# Nanobody design against a KTSC domain-containing protein

Target sequence: MKILEMAESSWIEFVERKDNDVILQTKSGYTYLIKRVPDDVWLEWNIAPSAGAYFVANIRNKYQINKVVG

Starting nanobody, numbered sequentially along the chain: EVQLVESGGGLVQPGGSLRLSCAASGYTGSPLVSGWYRQAPGKGREFVAAILEDYLTSYADSVKGRFTISRDNSKNTVYLQMNSLRAEDTAVYYCAARFRGGGGKLYWGQGTQVTVSS

Backbone model:
């Protein structure tokens, strides 16, 4: 289920919750799977003033991120 | 045209309680996520609490056990019950919400002042 559509982000198209993981799709067409994101982080991300800034500060270097090969 | 209006702020003594309300107008759907941020003078805006739809909640560590977020979907209103208030809770409190079908936009209220002082 897509929860965030990132019209204001320069690079994030959407993020979607899948069980304990998050799918991140970029506006350039890449898809990433972010593993084992806690519910509180997911919730804070959904209400962050900038989804991209939240990702850089709180996600990128804290959780396993796999590129989904199409 | 969507507007979030906070109310319930004011002056209260340490240890006291306040209940903030955030009413949505100009939109008839229920919010997907709602929450509260606060900003003390000279500081950045900080996360306080959020509720996803009507069941998943998260709180900043500094307010856990003292604040409770809830939502009344019949009134399109989100509440923040603040108990055991401390001087460091003094801030302008802003509600924020993201709505289904709203294009992913995050809406903000104009803020309500909470002052905790003896």
């Amino acid at each position: 289920m897509k929860i965030l559509e990132m019209a204001e982000s320069s690079w994030i198209e959407f993020v979607e919750r899948k069980d304990n993981d998050v799918i991140l799709q970029t506006k350039s067409g890449y898809t990433y799977l972010i593993k084992r994101v806690p519910d509180d982080v997911w919730l804070e991300w959904n209400i962050a003033p900038s989804a991209g800034a939240y990702f850089v500060a709180n996600i990128r270097n804290k959780y396993q991120i796999n590129k989904v090969v199409g | 045209e969507v507007q979030l209006v906070e109310s319930g702020g004011g002056l209260v003594q340490p240890g006291g309680s306040l209940r903030l309300s955030c009413a949505a107008s100009g939109y008839t759907g229920s919010p997907l996520v709602s929450g509260w941020y606060r900003q003390a003078p000279g500081k950045g805006r900080e996360f306080v609490a959020a509720i996803l739809e009507d069941y998943l909640t998260s709180y900043a560590d500094s307010v856990k056990g003292r604040f409770t977020i809830s939502r009344d979907n019949s009134k399109n209103t989100v509440y923040l019950q603040m108990n055991s208030l401390r001087a460091e809770d003094t801030a302008v409190y802003y509600c924020a919400a993201r709505f289904r079908g709203g294009g992913g936009k995050l809406y903000w209220g104009q803020g309500t002042q909470v002052t905790v002082s003896s």

All structures and effects described here come from computational prediction, and no binding was measured.

## The face against the target's Leu43 and Ile47

What happens with V33N+G35R? In the binder's CDR1, Val33 rests against target Asn46 and Ile47, while Gly35 grazes Ile47. Predicted binding is far weaker, and no reliable pose emerges. A polar amide and a bulky cation probably suit this nonpolar spot poorly, though their effects cannot be separated.

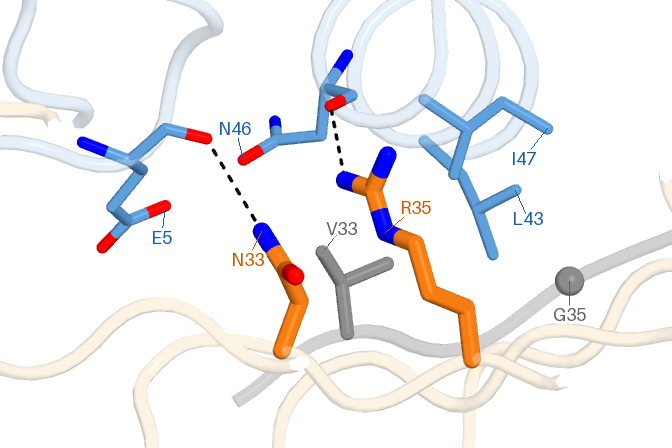
V33N+G35R near target Glu5, Leu43, Asn46 and Ile47, with old side chains in gray, new ones in orange and target residues in blue. In every panel, a dashed line is a polar contact in that particular model; the text counts only contacts that most of the models share.

How does I51P fare? The binder's Ile51, in CDR2, only brushes target Leu43. The variant ranks far worse and has no dependable placement. Proline lacks a backbone NH and may distort the strand that positions neighboring contact residues.

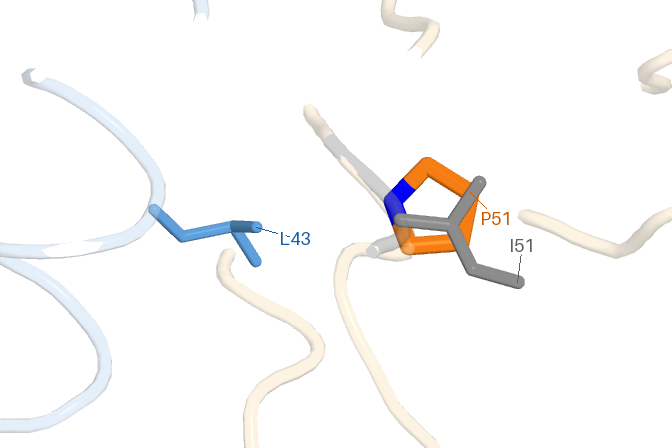
I51P laid onto the parent's pose, beside target Leu43.

What about I51V+L106A? Besides the light touch of binder Ile51 on target Leu43, this involves CDR3's Leu106, which lies against target Ile47. The pair is predicted to be very damaging, leaving the pose uncertain. Shortening both side chains could cost nonpolar contact, internal support or both.

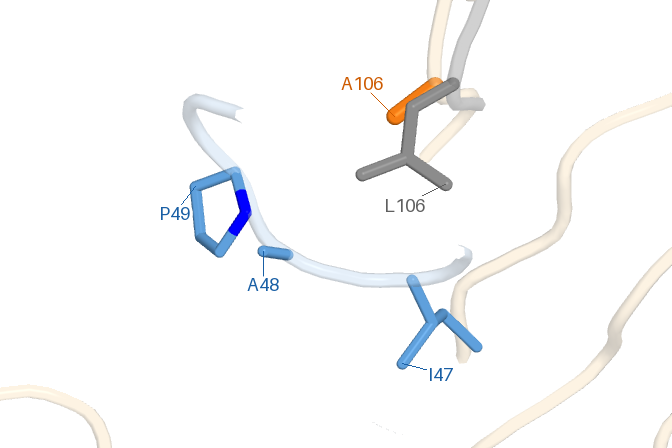
L106A laid onto the parent's pose, near target Ile47, Ala48 and Pro49.

## The CDR loops around the helix and the Glu5–Glu8 loop

Does T57I+G103R make a difference? Binder Thr57 in CDR2 skims target Leu43, and Gly103 in CDR3 skims target Glu5 and Ala7. Predicted binding is about the same, so the starting design remains the parent sequence. Both new residues stay marginal, which may explain the tolerance, although binder Lys105 now meets target Glu8.

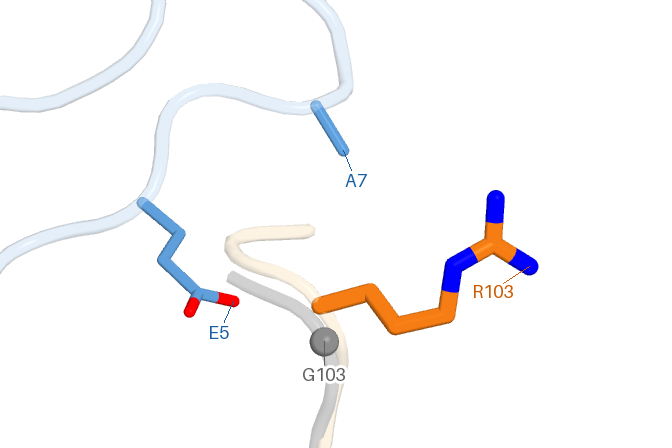
G103R beside target Glu5 and Ala7.

How does S34Y+S58N compare? The binder's Ser34 in CDR1 has little contact with target Ile47, whereas Ser58 in CDR2 sits against target Asp40 and Leu43. This variant ranks worse. The replacements keep those contacts, while binder Gly103 gains a backbone hydrogen bond with target Ala7 and binder Lys105 reaches target Glu8. The contacts do not explain the decline.

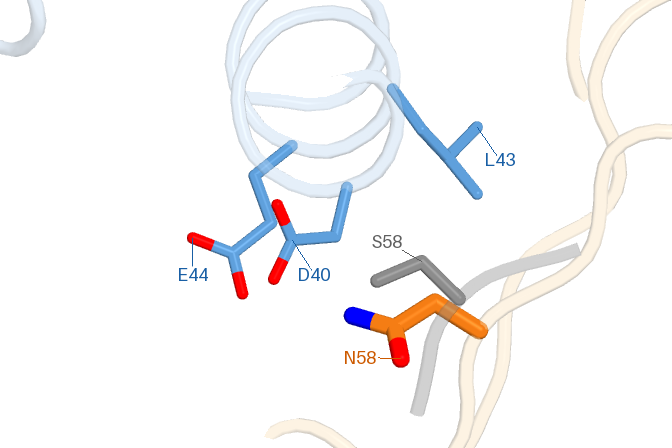
S58N beside target Asp40, Leu43 and Glu44.

What follows from V33L+G103E? Binder Val33 contacts target Asn46 and Ile47, and binder Gly103 lies at the fringe of target Glu5 and Ala7. The predicted effect is negative, with no trustworthy pose. Leucine may fit less well than valine, or the new acid may repel target Glu5.

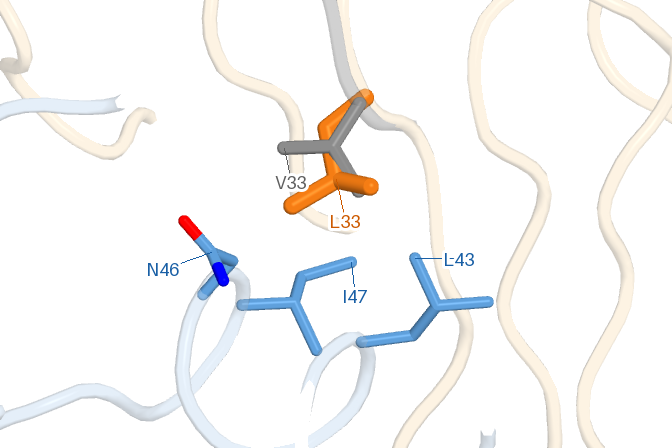
V33L near target Leu43, Asn46 and Ile47.

Where does G35Y+T57I land? Binder Gly35 and Thr57 make only glancing contact with target Ile47 and Leu43, respectively. The variant is predicted to bind far more weakly and cannot be placed reliably. Since T57I was tolerated in another pairing, tyrosine is the likelier cause. As with arginine, position 35 may lack the room.

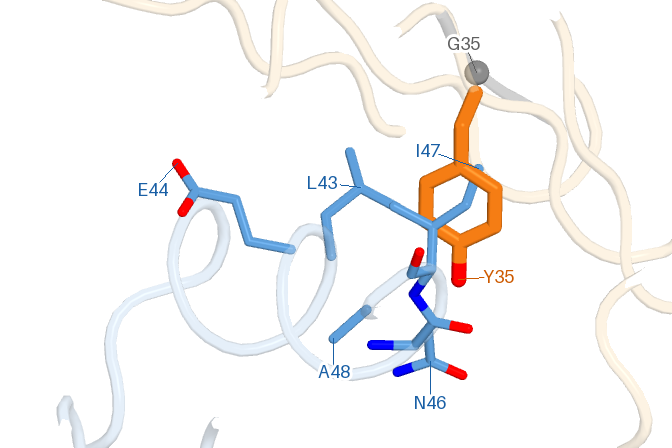
G35Y laid onto the parent's pose, near target Leu43, Glu44, Asn46, Ile47 and Ala48.

What does S58G+G103R do? Binder Ser58 leans on target Asp40 and Leu43, while binder Gly103 hardly reaches target Glu5 and Ala7. Predicted binding is stronger, and this becomes the parent sequence. Gly58 only grazes target Leu43, and Arg103 forms a backbone-to-backbone hydrogen bond with target Ala7. Removing the serine side chain may let the helix settle better. G103R brought no gain alongside T57I, which points toward Gly58 without isolating it.

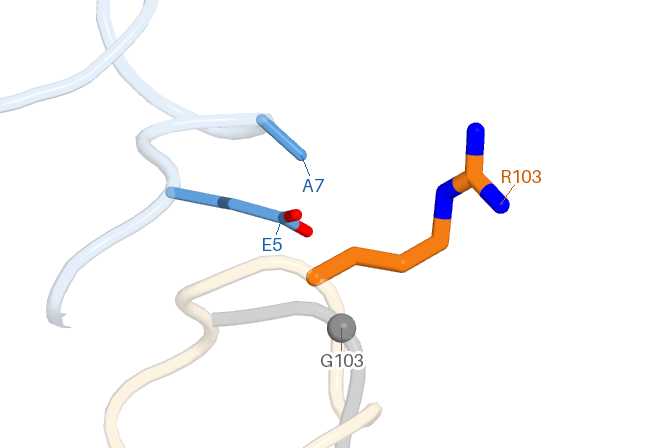
G103R with target Glu5 and Ala7.

## CDR1 and CDR2 along the Asp39–Ile47 helix

What is the effect of V33L+L56I? Binder Val33 meets target Asn46 and Ile47, and CDR2's Leu56 covers target Asp39 and Leu43. The variant ranks far worse, without a credible pose. Both mutations keep nonpolar character but alter branching, so shape probably matters. V33L recurs in a poorer variant, though again with a partner.

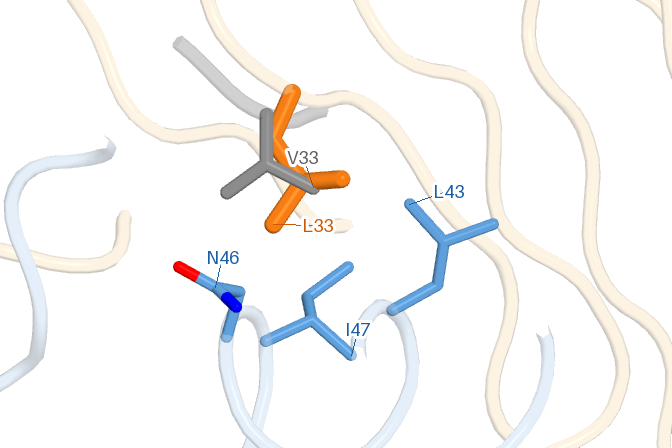
V33L beside target Leu43, Asn46 and Ile47.

How does L52I+G58Y perform? In the current parent's CDR2, Leu52 lies against target Trp42 and Asn46, and Gly58 brushes target Leu43. The predicted effect is strongly negative, and the pose is unresolved. A large ring replacing glycine could obstruct the helix, though isoleucine's branching may also contribute.

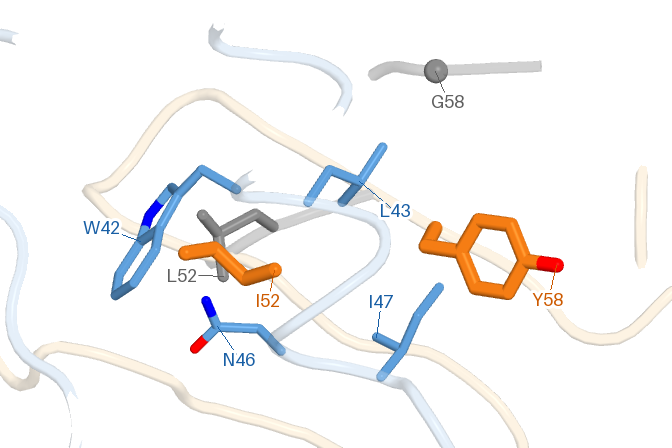
L52I+G58Y near target Trp42, Leu43, Asn46 and Ile47.

And L52D on its own? It replaces the binder leucine touching target Trp42 and Asn46 with a short acid. The variant is predicted to bind more tightly and takes over as the parent sequence. Asp52 contacts target Met1 and Leu43. Further along, binder Tyr59 gains a backbone hydrogen bond to target Asp40, and framework Lys64 forms a salt bridge with the same residue. The smaller side chain may allow a shift that brings these partners together.

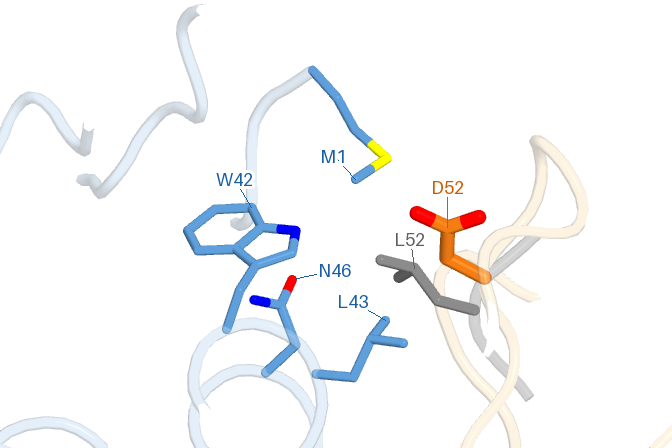
L52D among target Met1, Trp42, Leu43 and Asn46.

Does S34A matter? The binder's Ser34 is only faintly in contact with target Ile47. The mutation is predicted to be tolerated, with essentially no change, and is not kept. Ala34 makes the same faint contact, suggesting that the hydroxyl contributes little.

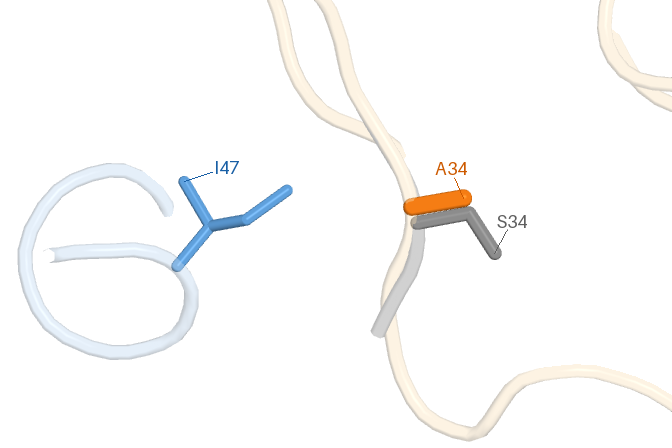
S34A beside target Ile47.

What comes of A50M? Binder Ala50, in CDR2, sits against target Ile47. Predicted binding is weaker. Met50 reaches target Leu43 as well as Ile47, binder Tyr37 and Trp108 meet target Pro49, and binder Lys105 meets target Glu8. However, binder Leu56 leaves target Asp39, and binder Tyr59 loses its bond to target Asp40. The longer side chain probably displaces that end of the helix.

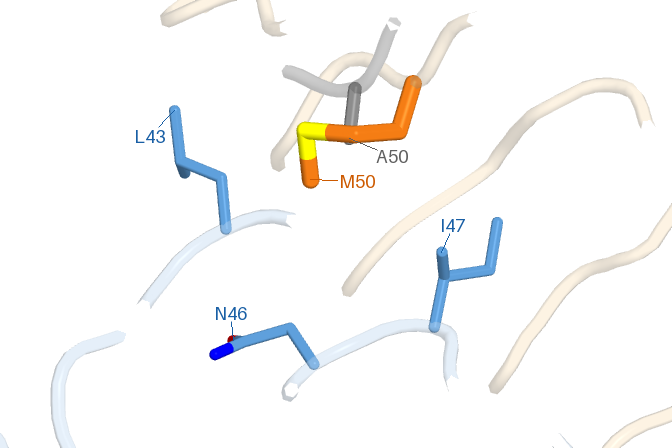
A50M near target Leu43, Asn46 and Ile47.

## The flanks at the target's Glu5 and Asp40, and the helix between them

How does L32A+E53D turn out? Binder Leu32 in CDR1 has no consistent target contact, and Glu53 in CDR2 just grazes target Met1. The pair is predicted to be advantageous and is carried into the parent sequence. Neither new residue touches the target steadily, and binder Ala50 loses contact with target Ile47. In CDR3, however, Arg98 now lies against target Glu5 and hydrogen-bonds to its backbone, while Arg100 makes a salt bridge with it. The benefit seems indirect, perhaps through loop positioning, and cannot be assigned to either mutation.

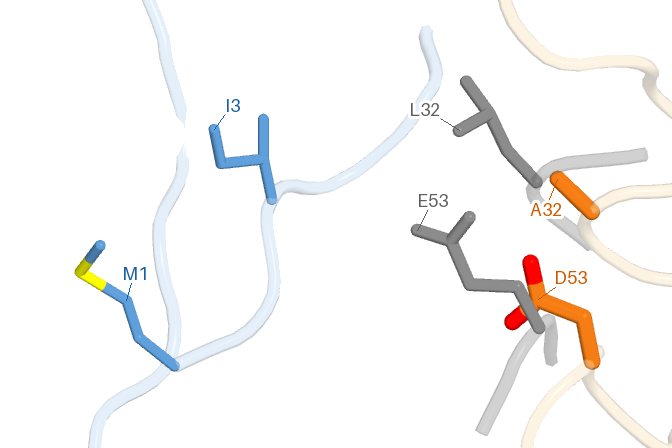
L32A+E53D with target Met1 and Ile3.

What about G58S+R100L? Binder Gly58 lightly touches target Asp40 and Leu43, and binder Arg100 pairs with target Glu5. The variant ranks worse. Leu100 has no steady contact. Ser58 rests on target Asp40 and Leu43 and hydrogen-bonds to the Asp40 backbone, but binder Tyr59 and Lys64 lose their links to that residue, and binder Leu56 leaves target Leu43. New nonpolar contacts with target Leu43 and Pro49 apparently cannot offset losses on both flanks.

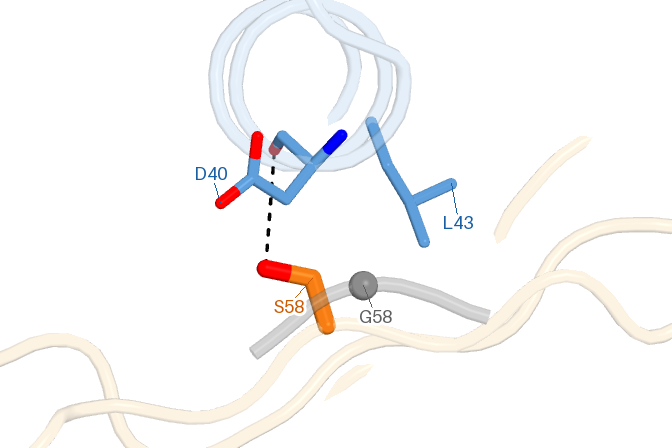
G58S beside target Asp40 and Leu43.

What does S34A+G58S show? Binder Ser34 skims target Ile47, as binder Gly58 does target Asp40 and Leu43. The predicted effect is negative. Ala34 stays marginal, and Ser58 presses on target Asp40 and Leu43. Contacts with target Pro49 appear, but the binder's Tyr59 and Lys64 again release target Asp40, and its Arg98 loses the bond to target Glu5. Because S34A alone was neutral earlier, serine at 58 is the probable cause.

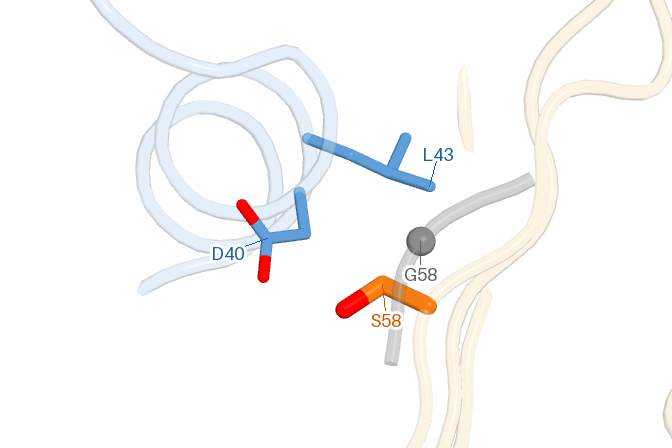
G58S with target Asp40 and Leu43.

How does G58S+R98Q compare? Binder Gly58 lies lightly by target Asp40 and Leu43. Binder Arg98 rests on target Glu5 and hydrogen-bonds to the backbones of target Glu5, Asn46 and Ala48. Predicted binding is far weaker. Gln98 keeps only the Asn46 bond. Ser58 bonds to the target Asp40 backbone, while the links from binder Tyr59 and Lys64 vanish again, as does binder Tyr37's packing against target Ile47. The drop exceeds those of the other G58S variants, suggesting that glutamine cannot replace arginine's reach and multiple hydrogen-bond donors.

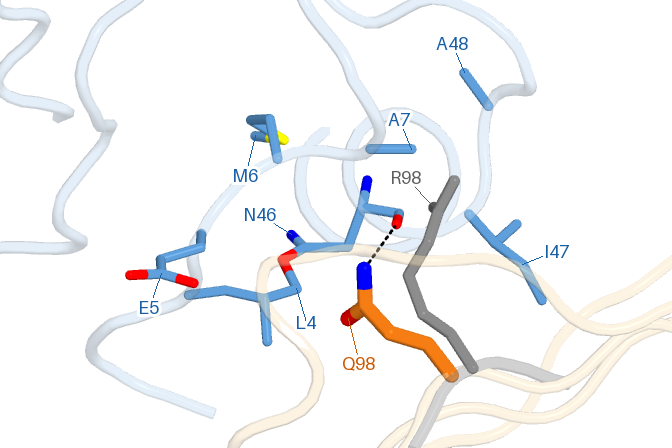
R98Q near target Glu5, Asn46, Ile47 and Ala48.

What happens with A50L? In this parent, binder Ala50 contacts target Leu43. The variant ranks far worse. Leu50 touches target Leu43, Glu44 and Ile47, and binder Arg98 gains contact with target Ile47. Yet binder Tyr37 loses its hydrogen bond to the target Ile47 backbone, binder Phe47 leaves that residue, and binder Tyr59 releases target Asp40. Like methionine, leucine seems to add local contact while disturbing the wider fit.

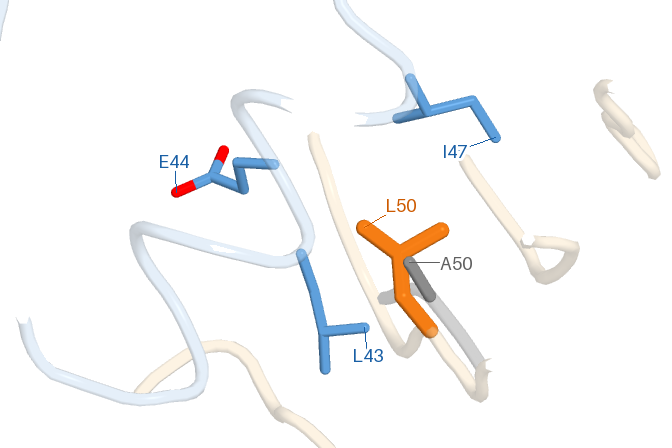
A50L against target Leu43, Glu44 and Ile47.

## What the target wants from a binder

The best design combines L32A, L52D, E53D, S58G and G103R. It ranks far better than the start and has a confidently predicted interface.

Final sequence: EVQLVESGGGLVQPGGSLRLSCAASGYTGSPAVSGWYRQAPGKGREFVAAIDDDYLTGYADSVKGRFTISRDNSKNTVYLQMNSLRAEDTAVYYCAARFRGGRGKLYWGQGTQVTVSS

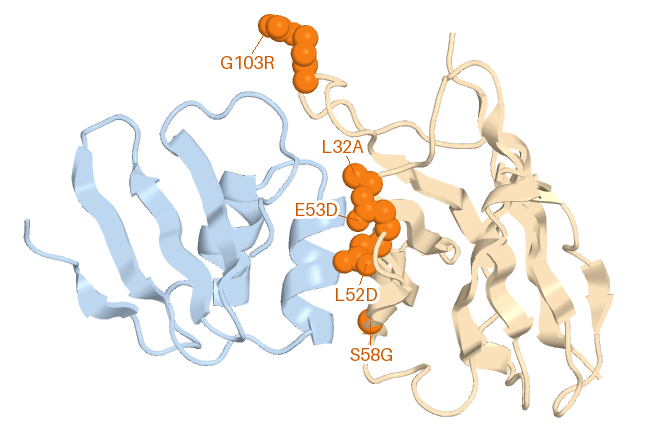
The whole final complex, with the target in pale blue, the binder in pale orange and side chains that differ from the start as orange spheres.

The predictions favor a snug, largely nonpolar surface around target Leu43 and Ile47. The binder's Val33, Tyr37, Phe47, Ala96 and Leu106 surround target Ile47, with Tyr37 also bonding to its backbone. Binder Ala50 and Leu56 meet target Leu43, joined by Asp52, which is preferred over leucine.

On the flanks, they favor basic side chains facing the target's acids. Binder Lys64 pairs with target Asp40, supported by the backbone of binder Tyr59, and binder Arg100 pairs with target Glu5. Binder Arg98 bridges the target's Glu5, Asn46 and Ala48 backbones.

The predictions also favor leaving room for the helix, with alanine at binder position 50 and, on evidence from paired mutations, glycine at 35 and 58. They argue against bulk at these sites and proline at 51, and less directly against replacing binder Val33, Arg98 or Arg100. Extra contact tends not to pay when it costs the hydrogen bonds and salt bridges on either side of the helix.